# Edits to a helical minibinder against a bacterial DUF3037 protein

The starting design is a 64-residue minibinder with two helices, and how it sits on its target, a bacterial DUF3037 domain-containing protein, cannot be modelled with confidence. All structures and binding effects here are computational predictions, not experimental measurements.

Target sequence: MHADKLYEYAVIRLVPKPEREEFFNIGVVMFSKKEKFIRVETKICPKKFALFCPELELKEIERSLDYFKKIANGDNFASPLSHLEIPERFRWLTAVRSAIIQTSRPHPGKSADLNKTFERLFAEAVL

Starting binder sequence: SKEKARKIYRLKQDFSAKLGALGMKHISEMEKSGDKRAVSKRYLKEFSQITVAHEKELKALKAQ

This is the structural model for those sequences.
């Protein structure tokens, strides 16, 4: 018998026309304070992007997401945000601050294997 | 070399500061704006401009 691990996750959304309240999911960010775990992945379907986001430039979106991932991972990017502790990085990443790239509110959960749960959540929400 | 490494470190710090400043400006503009799409589109363009410039400077510095 082993204890499940507590986690929180949020879905990353691309919001092409905020005034129409339309979005589609492009990623997941998940963290566990106790397990010192944070993981983020994104995927943008090019066909869906072309249909829903004709006014946006995909390379600009991908650059913004790459920065998001670097903060989440705490990469040696020399960003003040990347030096925050994992819970604070997750809070910053999930705070409402952009009309075009947003997250859902965080959802708590329990898991025996955080990476397997992440991959399931990613497949359900994004793929 | 120590000098090259120091220059790379400083370049990354300058990049981080520019992105931080842009983020604070974006948050402020989103709070005030009646046209949130325009603000977000401008943010993405400015973010891309800063990122492209940084990549170019870093590549040039590493080639020295």
């Amino acid at each position: 018998m082993h204890a499940d691990k507590l986690y929180e996750y949020a879905v990353i959304r691309l919001v092409p026309k905020p005034e129409r309240e339309e979005f589609f999911n492009i990623g997941v960010v998940m963290f566990s304070k106790k397990e010192k775990f944070i993981r983020v992945e994104t995927k943008i379907c090019p066909k869906k992007f072309a249909l829903f986001c004709p006014e946006l430039e995909l390379k600009e979106i991908e650059r913004s997401l790459d920065y998001f991932k670097k903060i989440a991972n705490g990469d040696n990017f020399a960003s003040p945000l990347s030096h925050l502790e994992i819970p604070e990085r997750f809070r910053w990443l999930t705070a409402v601050r952009s009309a075009i790239i947003q997250t859902s509110r965080p959802h708590p959960g329990k898991s025996a294997d955080l990476n397997k749960t992440f991959e399931r959540l990613f497949a359900e929400a994004v793929l | 070399s120590k000098e090259k490494a120091r220059k790379i470190y400083r370049l990354k710090q300058d990049f981080s500061a520019k992105l931080g400043a842009l983020g604070m400006k974006h948050i402020s503009e989103m709070e005030k704006s009646g046209d949130k799409r325009a603000v977000s589109k401008r943010y993405l363009k400015e973010f891309s401009q800063i990122t492209v410039a940084h990549e170019k400077e870093l590549k040039a510095l590493k080639a020295q």

Each variant is made from, and compared with, the reference: the best design so far, initially the starting one. All edits are to the binder.

## Arg37Glu

What does reversing a charge on the second helix with Arg37Glu do?

Result: Arg37Glu is predicted to weaken binding. Neither version has a reliable placement on the target, so no particular contact explains the loss.

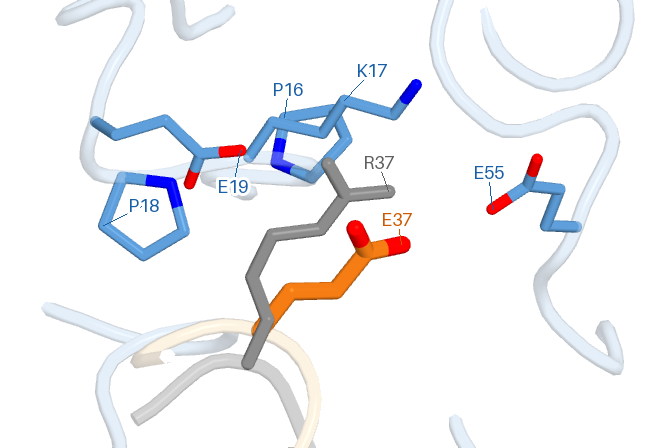
Arg37Glu near target Pro16, Lys17, Pro18, Glu19 and Glu55, with the old side chain gray, the new one orange and target residues blue. These views use one predicted model apiece and draw its polar contacts as dashes; a bond that most other predictions lack is treated as absent in the text.

## Ile27Asp and Glu55Lys

How do Ile27Asp on the first helix and Glu55Lys on the second fare together?

Result: The pair is predicted to impair binding. One edit trades a hydrophobic side chain for an acid and the other reverses a charge, but their effects cannot be separated, and the interface remains uncertain.

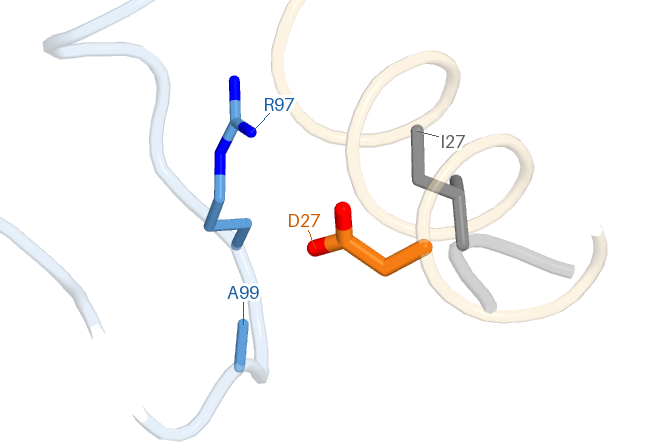
Ile27Asp, with target Arg97 and Ala99.

## His26Glu and Arg37Val

What if His26Glu adds an acid to the first helix while Arg37Val removes a base from the second?

Result: This more negatively charged variant is predicted to destabilize the complex. There are no dependable contacts to show which edit is responsible.

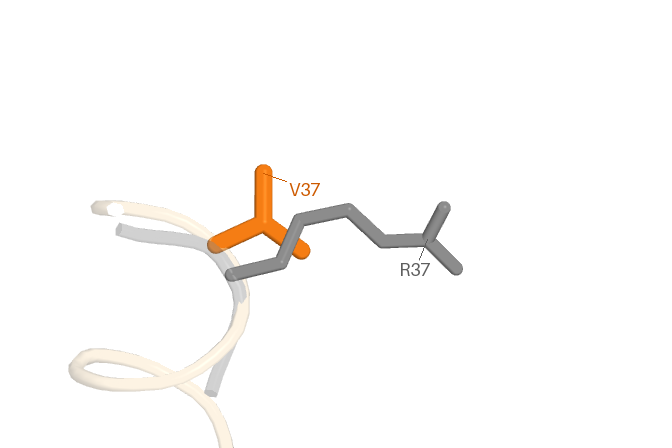
Arg37Val, with the old binder overlaid on the new pose and no target residue near enough to draw.

## Lys12Met and Phe47Asn

What follows from combining Lys12Met with Phe47Asn?

Result: Together they are predicted to weaken binding. The first helix loses a charge, and the second exchanges an aromatic ring for a small polar amide. Losing that ring's hydrophobic surface could matter, but the binder's position is too uncertain to tell.

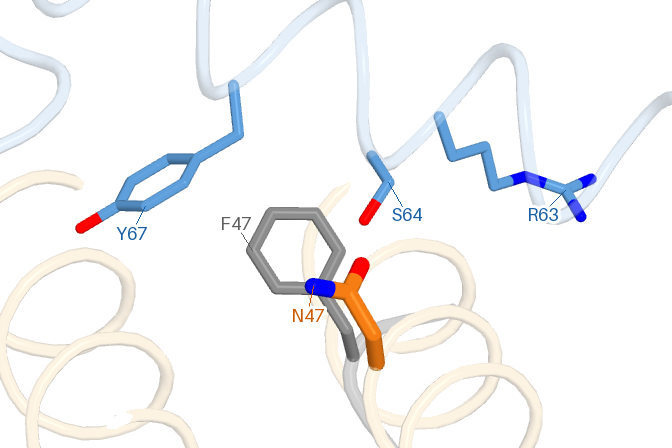
Phe47Asn beside target Arg63, Ser64 and Tyr67.

## Phe15Trp and Phe47Ile

Does reshaping hydrophobic side chains with Phe15Trp and Phe47Ile make a difference?

Result: The combination is predicted to impair binding. A larger ring on the first helix or a branched side chain on the second might disturb packing, though no trustworthy contacts confirm either.

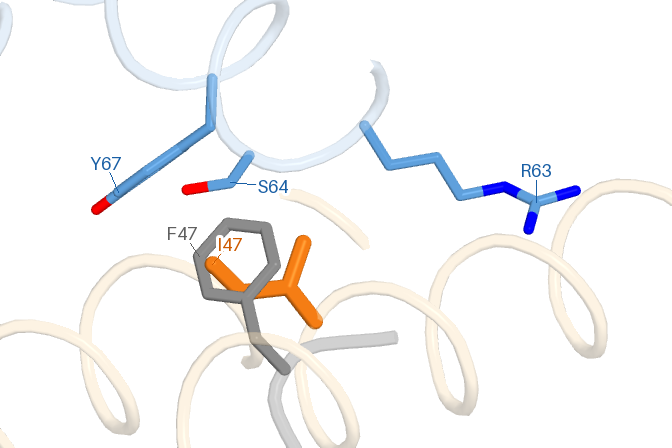
Phe47Ile beside target Arg63, Ser64 and Tyr67.

## Ser40Ala

What happens when Ser40Ala removes a hydroxyl from the second helix?

Result: The edit is predicted to destabilize the complex. Alanine generally suits helices but cannot make serine's side-chain hydrogen bonds. That is only a possible cause, since neither design settles clearly on the target.

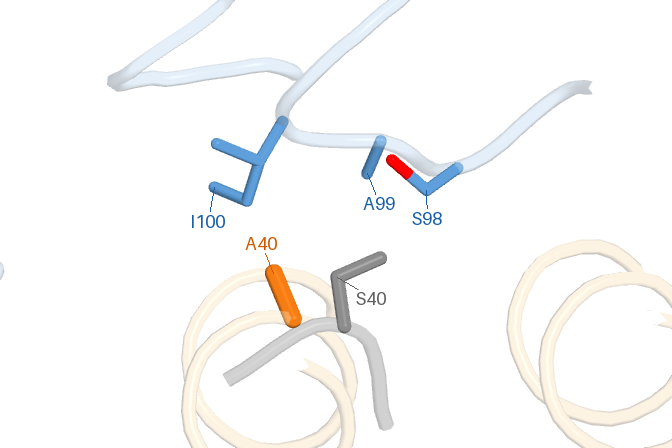
Ser40Ala, with target Ser98, Ala99 and Ile100.

## Arg37Lys

How does Arg37Lys, which keeps the positive charge, compare?

Result: Lysine is predicted to weaken binding. The contacts are again unresolved, but with both lysine and glutamate falling below arginine, charge alone seems not to explain this position.

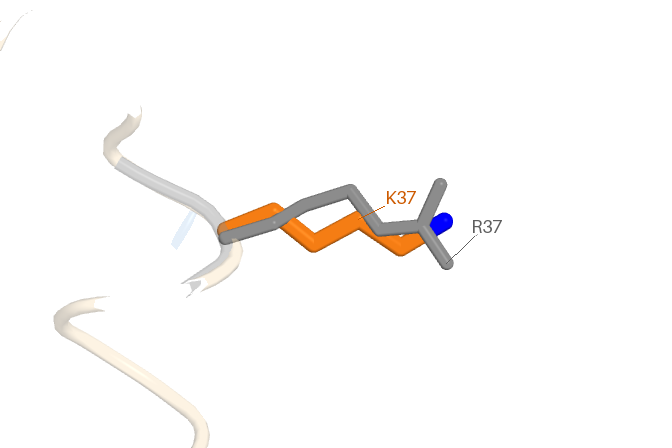
Arg37Lys, with the old binder superimposed on the new pose and no target residue within drawing distance.

## Gln13Val and Lys45Arg

What comes of Gln13Val on the first helix with Lys45Arg on the second?

Result: These edits are predicted to impair binding. Valine favors helices less than glutamine does, while arginine preserves lysine's charge. Without a credible interface or separate variants, neither can be blamed.

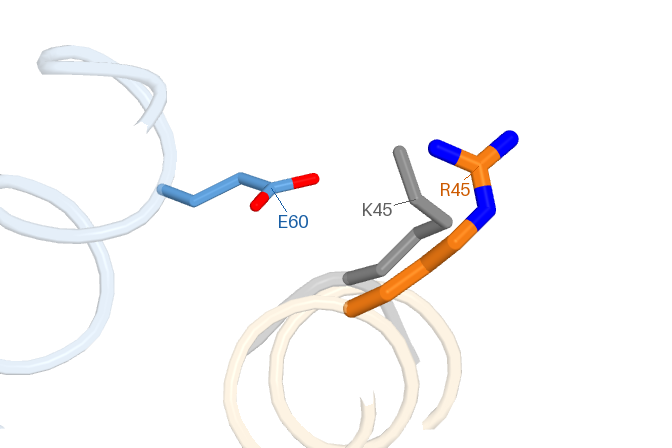
Lys45Arg near target Glu60.

## Lys12Leu

What is the effect of making a first-helix position hydrophobic with Lys12Leu?

Result: Lys12Leu is predicted to leave binding about the same. The binder's placement is uncertain with either side chain, and the starting design remains the reference.

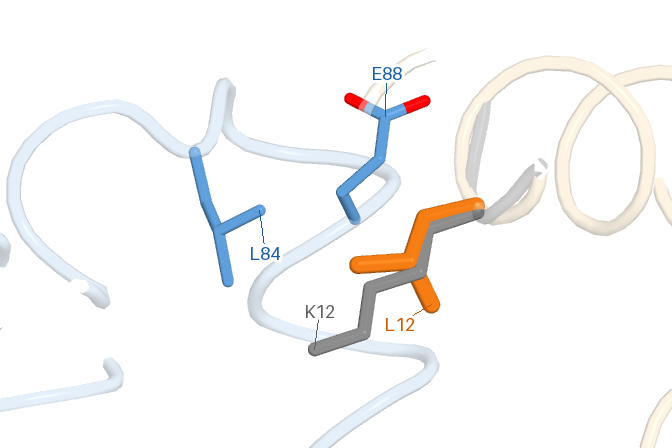
Lys12Leu, with the old binder overlaid on the new pose, near target Leu84 and Glu88.

## Leu19Met and Arg37Trp

How does the binder respond to Leu19Met on the first helix and Arg37Trp on the second?

Result: The pair is predicted to strengthen binding greatly, and the binder now takes a well-defined position. Its Met19 rests against target Tyr67. Its Trp37 hydrogen-bonds to the backbone of target Pro16 and lies against target Pro18, Glu55, Leu56 and Ile100.

Flexible methionine often fits well against aromatic rings, and tryptophan offers a broad nonpolar face along with a hydrogen-bond donor. Both plausibly suit these sites, but this variant cannot divide the credit. Both edits are carried forward in the new reference.

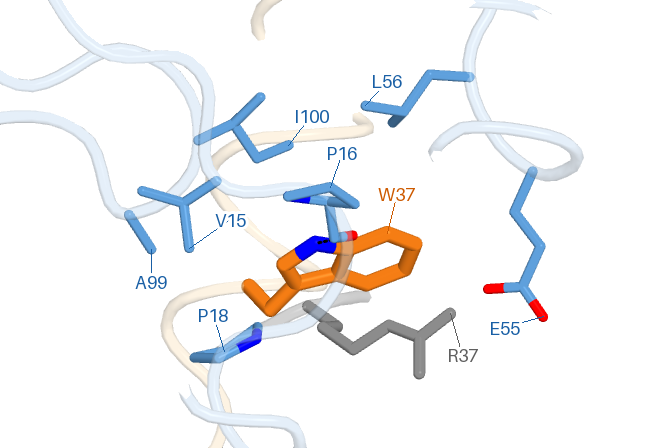
Arg37Trp among target residues including Pro16, Pro18, Glu55, Leu56 and Ile100.

## Lys12Tyr

What does an aromatic ring introduced by Lys12Tyr do?

Result: It is predicted to destabilize the complex severely. In the reference, binder Lys12 lies against target Phe77, whereas the tyrosine variant has no reliable placement. A rigid ring may not fit where lysine's flexible chain does. Leucine was neutral here, but in a design without a defined interface.

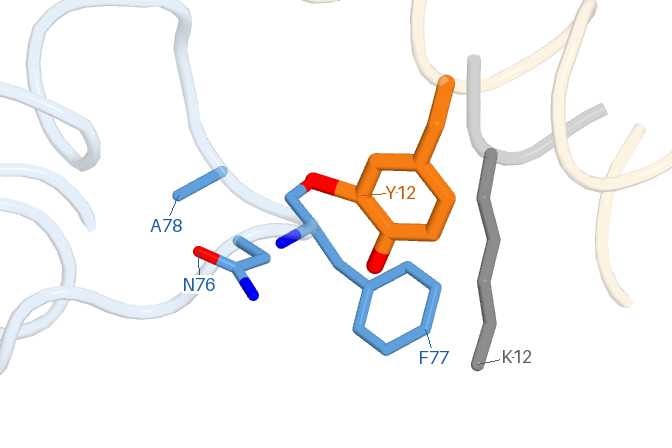
Lys12Tyr near target Asn76, Phe77 and Ala78.

## Trp37Tyr

How does the smaller aromatic side chain of Trp37Tyr fare?

Result: Predicted binding is essentially unchanged. Tyrosine keeps the hydrogen bond to target Pro16 and nestles against target Pro16, Pro18 and Ile100, giving up Glu55 and Leu56. Binder Lys41 loses its hydrogen bond to the backbone of target Glu55 but now touches target Leu56 and Ile100, while binder His26 gains a hydrogen bond to the backbone of target Arg97. These shifts may offset each other. The reference keeps Trp37.

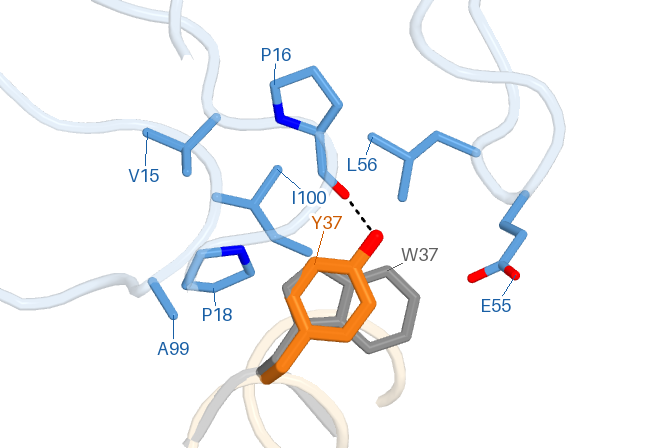
Trp37Tyr, with target residues including Pro16, Pro18, Leu56 and Ile100.

## Trp37Val

What if Trp37Val removes the ring altogether?

Result: This edit is also predicted to leave binding about the same. Valine touches only target Pro18. Binder Lys41 exchanges its hydrogen bond to the backbone of target Glu55 for a salt bridge with that residue and also meets target Leu56, which may compensate.

A large ring therefore seems unnecessary when binder Met19 is present, a reason not to credit the earlier gain to tryptophan's contacts alone. Trp37 stays in the reference.

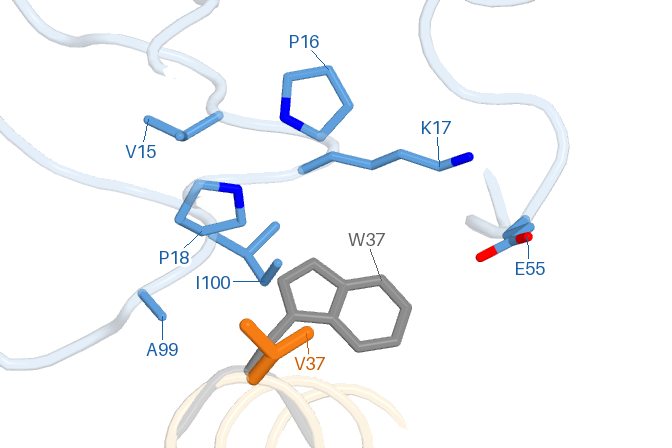
Trp37Val, with target residues including Pro16, Pro18, Glu55 and Ile100.

## Met30Arg and Phe47Asp

What happens when Met30Arg and Phe47Asp put a new charge on each helix?

Result: The pair is predicted to weaken binding sharply. Beforehand, binder Met30 contacts target Ser98, and binder Phe47 lies across target Arg63, Ser64 and Tyr67. Afterward, the binder has no dependable position. Burying charges is costly because they must shed water, a likely explanation that could apply to either edit or both.

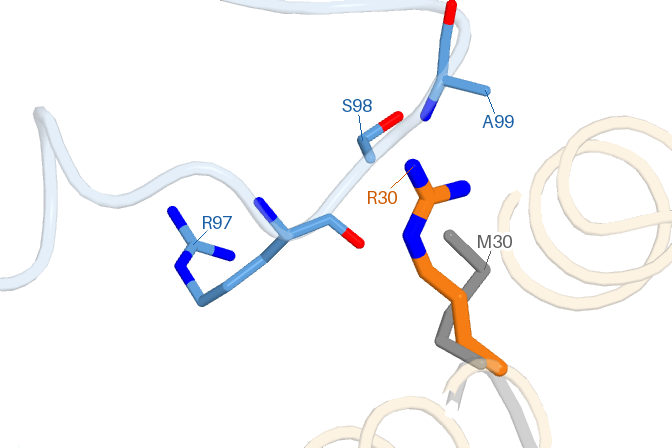
Met30Arg, with the variant overlaid on the earlier design's pose, near target Arg97, Ser98 and Ala99.

## Met19Asp

How does a short acidic side chain from Met19Asp affect the complex?

Result: Met19Asp is predicted to impair binding greatly. Methionine's contact with target Tyr67 gives way to an interface that cannot be modelled reliably. Aspartate probably lacks both the reach and the nonpolar surface to cover that ring.

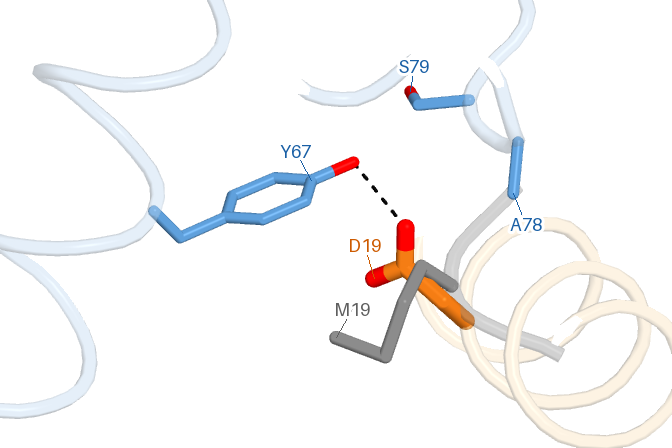
Met19Asp beside target Tyr67, Ala78 and Ser79.

## Thr51Ile

What does exchanging polar for nonpolar with Thr51Ile do on the second helix?

Result: Thr51Ile is predicted to improve binding. Both side chains sit against target Arg63, and isoleucine may better match the hydrocarbon stretch of that arginine. Binder Phe47 meanwhile loses touch with target Arg63 and Ser64, so the contacts do not fully explain the gain. Ile51 joins Met19 and Trp37 in the reference.

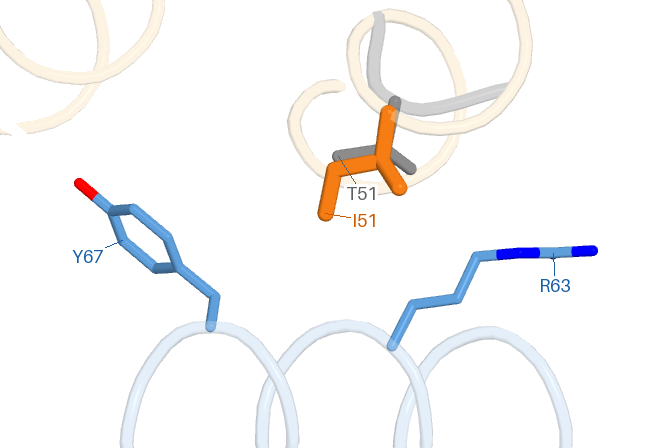
Thr51Ile near target Arg63 and Tyr67.

## Leu44Tyr

What follows when Leu44Tyr enlarges a side chain on the second helix?

Result: The edit is predicted to destabilize the complex markedly. Leucine fits against target Ile61 and Ile100, but with tyrosine the binder's placement becomes uncertain. This hydrophobic spot may have no room for the ring or no partner for its hydroxyl.

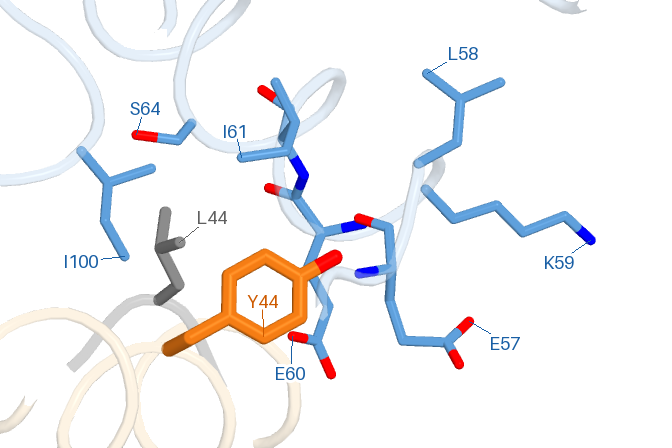
Leu44Tyr, with the variant superimposed on the earlier design's pose, among target residues including Glu60, Ile61, Ser64 and Ile100.

## Lys36Arg

Does swapping one base for another with Lys36Arg matter?

Result: The swap is predicted to have little effect on binding. Lysine, early in the second helix, only grazes target Ala99, and arginine brushes target Val96 and Ala99. The position appears peripheral, and the reference keeps lysine.

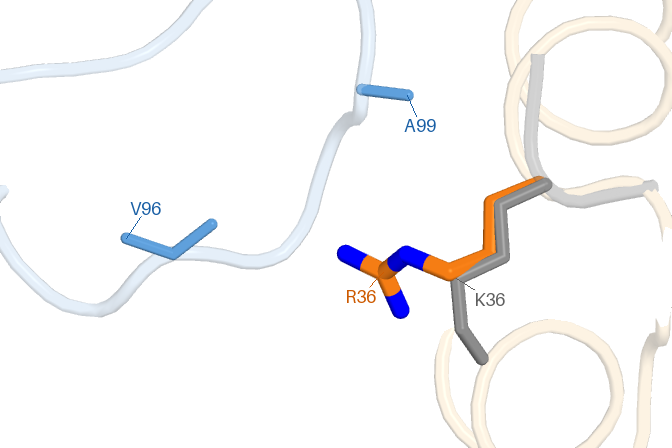
Lys36Arg near target Val96 and Ala99.

## Phe47Leu

How does Phe47Leu, which stays hydrophobic but drops the ring, compare?

Result: Phe47Leu is predicted to stabilize the complex. Phenylalanine in the reference contacts only target Tyr67, whereas leucine meets both Ser64 and Tyr67. Elsewhere, binder His26 trades its contact with target Ser98 for a hydrogen bond to the backbone of target Arg97.

Leucine may fit better alongside binder Ile51. Asparagine, isoleucine and aspartate at this position each came with another edit, so they offer no clean comparison. Leu47 is carried forward.

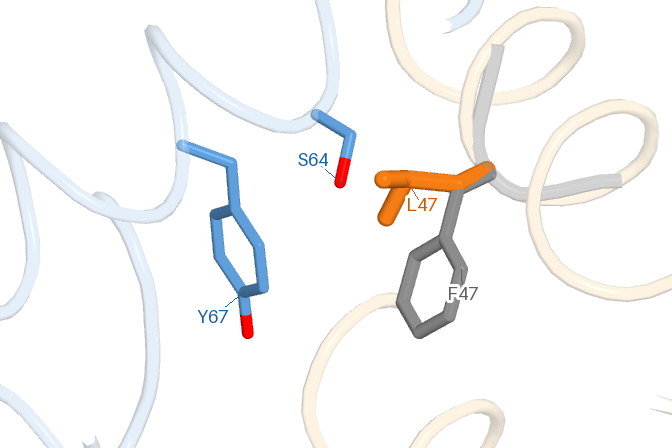
Phe47Leu beside target Ser64 and Tyr67.

## What does this target want from a binder?

The best design overall carries Leu19Met, Arg37Trp, Phe47Leu and Thr51Ile, and is predicted to bind far better than the start, with a confidently modelled interface.

Final binder sequence: SKEKARKIYRLKQDFSAKMGALGMKHISEMEKSGDKWAVSKRYLKELSQIIVAHEKELKALKAQ

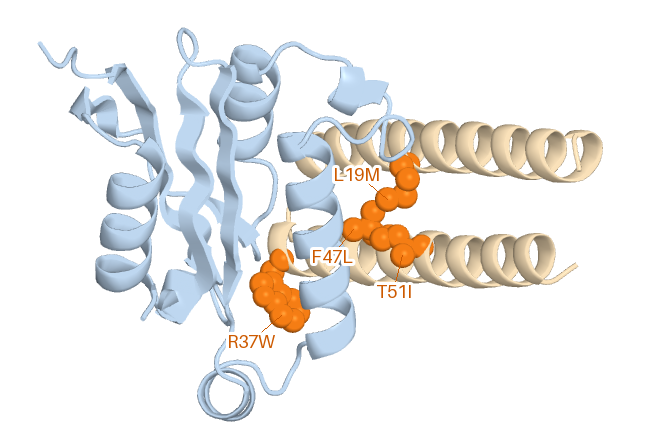
The whole final complex, with the target pale blue, the binder pale orange and side chains that differ from the start as orange spheres.

The predictions favor nonpolar, nonaromatic side chains against the target helix that bears Ile61, Arg63, Ser64 and Tyr67. Binder Met19 and Leu47 share target Tyr67, binder Leu44 meets target Ile61 and the loop residue Ile100, and binder Ile51 and Val52 lie against target Arg63. Binder Tyr9, Lys12 and Ser16 gather at target Phe77, while binder Met30 rests on target Ser98.

Polar side chains complete the modelled interface. Binder His26, Ser40 and Lys41 hydrogen-bond to the target backbone at Arg97, Ala99 and Glu55, respectively, which may explain why serine is preferred to alanine at position 40. Binder Lys45 forms a salt bridge with target Glu60, and binder Ser48 hydrogen-bonds to target Arg63.

There is latitude at binder position 37, where tryptophan, tyrosine and valine fare alike once Met19 is present, and at position 36, which accepts lysine or arginine. The predictions disfavor an acid at position 19, charges introduced together at 30 and 47, and tyrosine at 12 or 44. Across the nonpolar part of this interface, they favor a close fit over added bulk.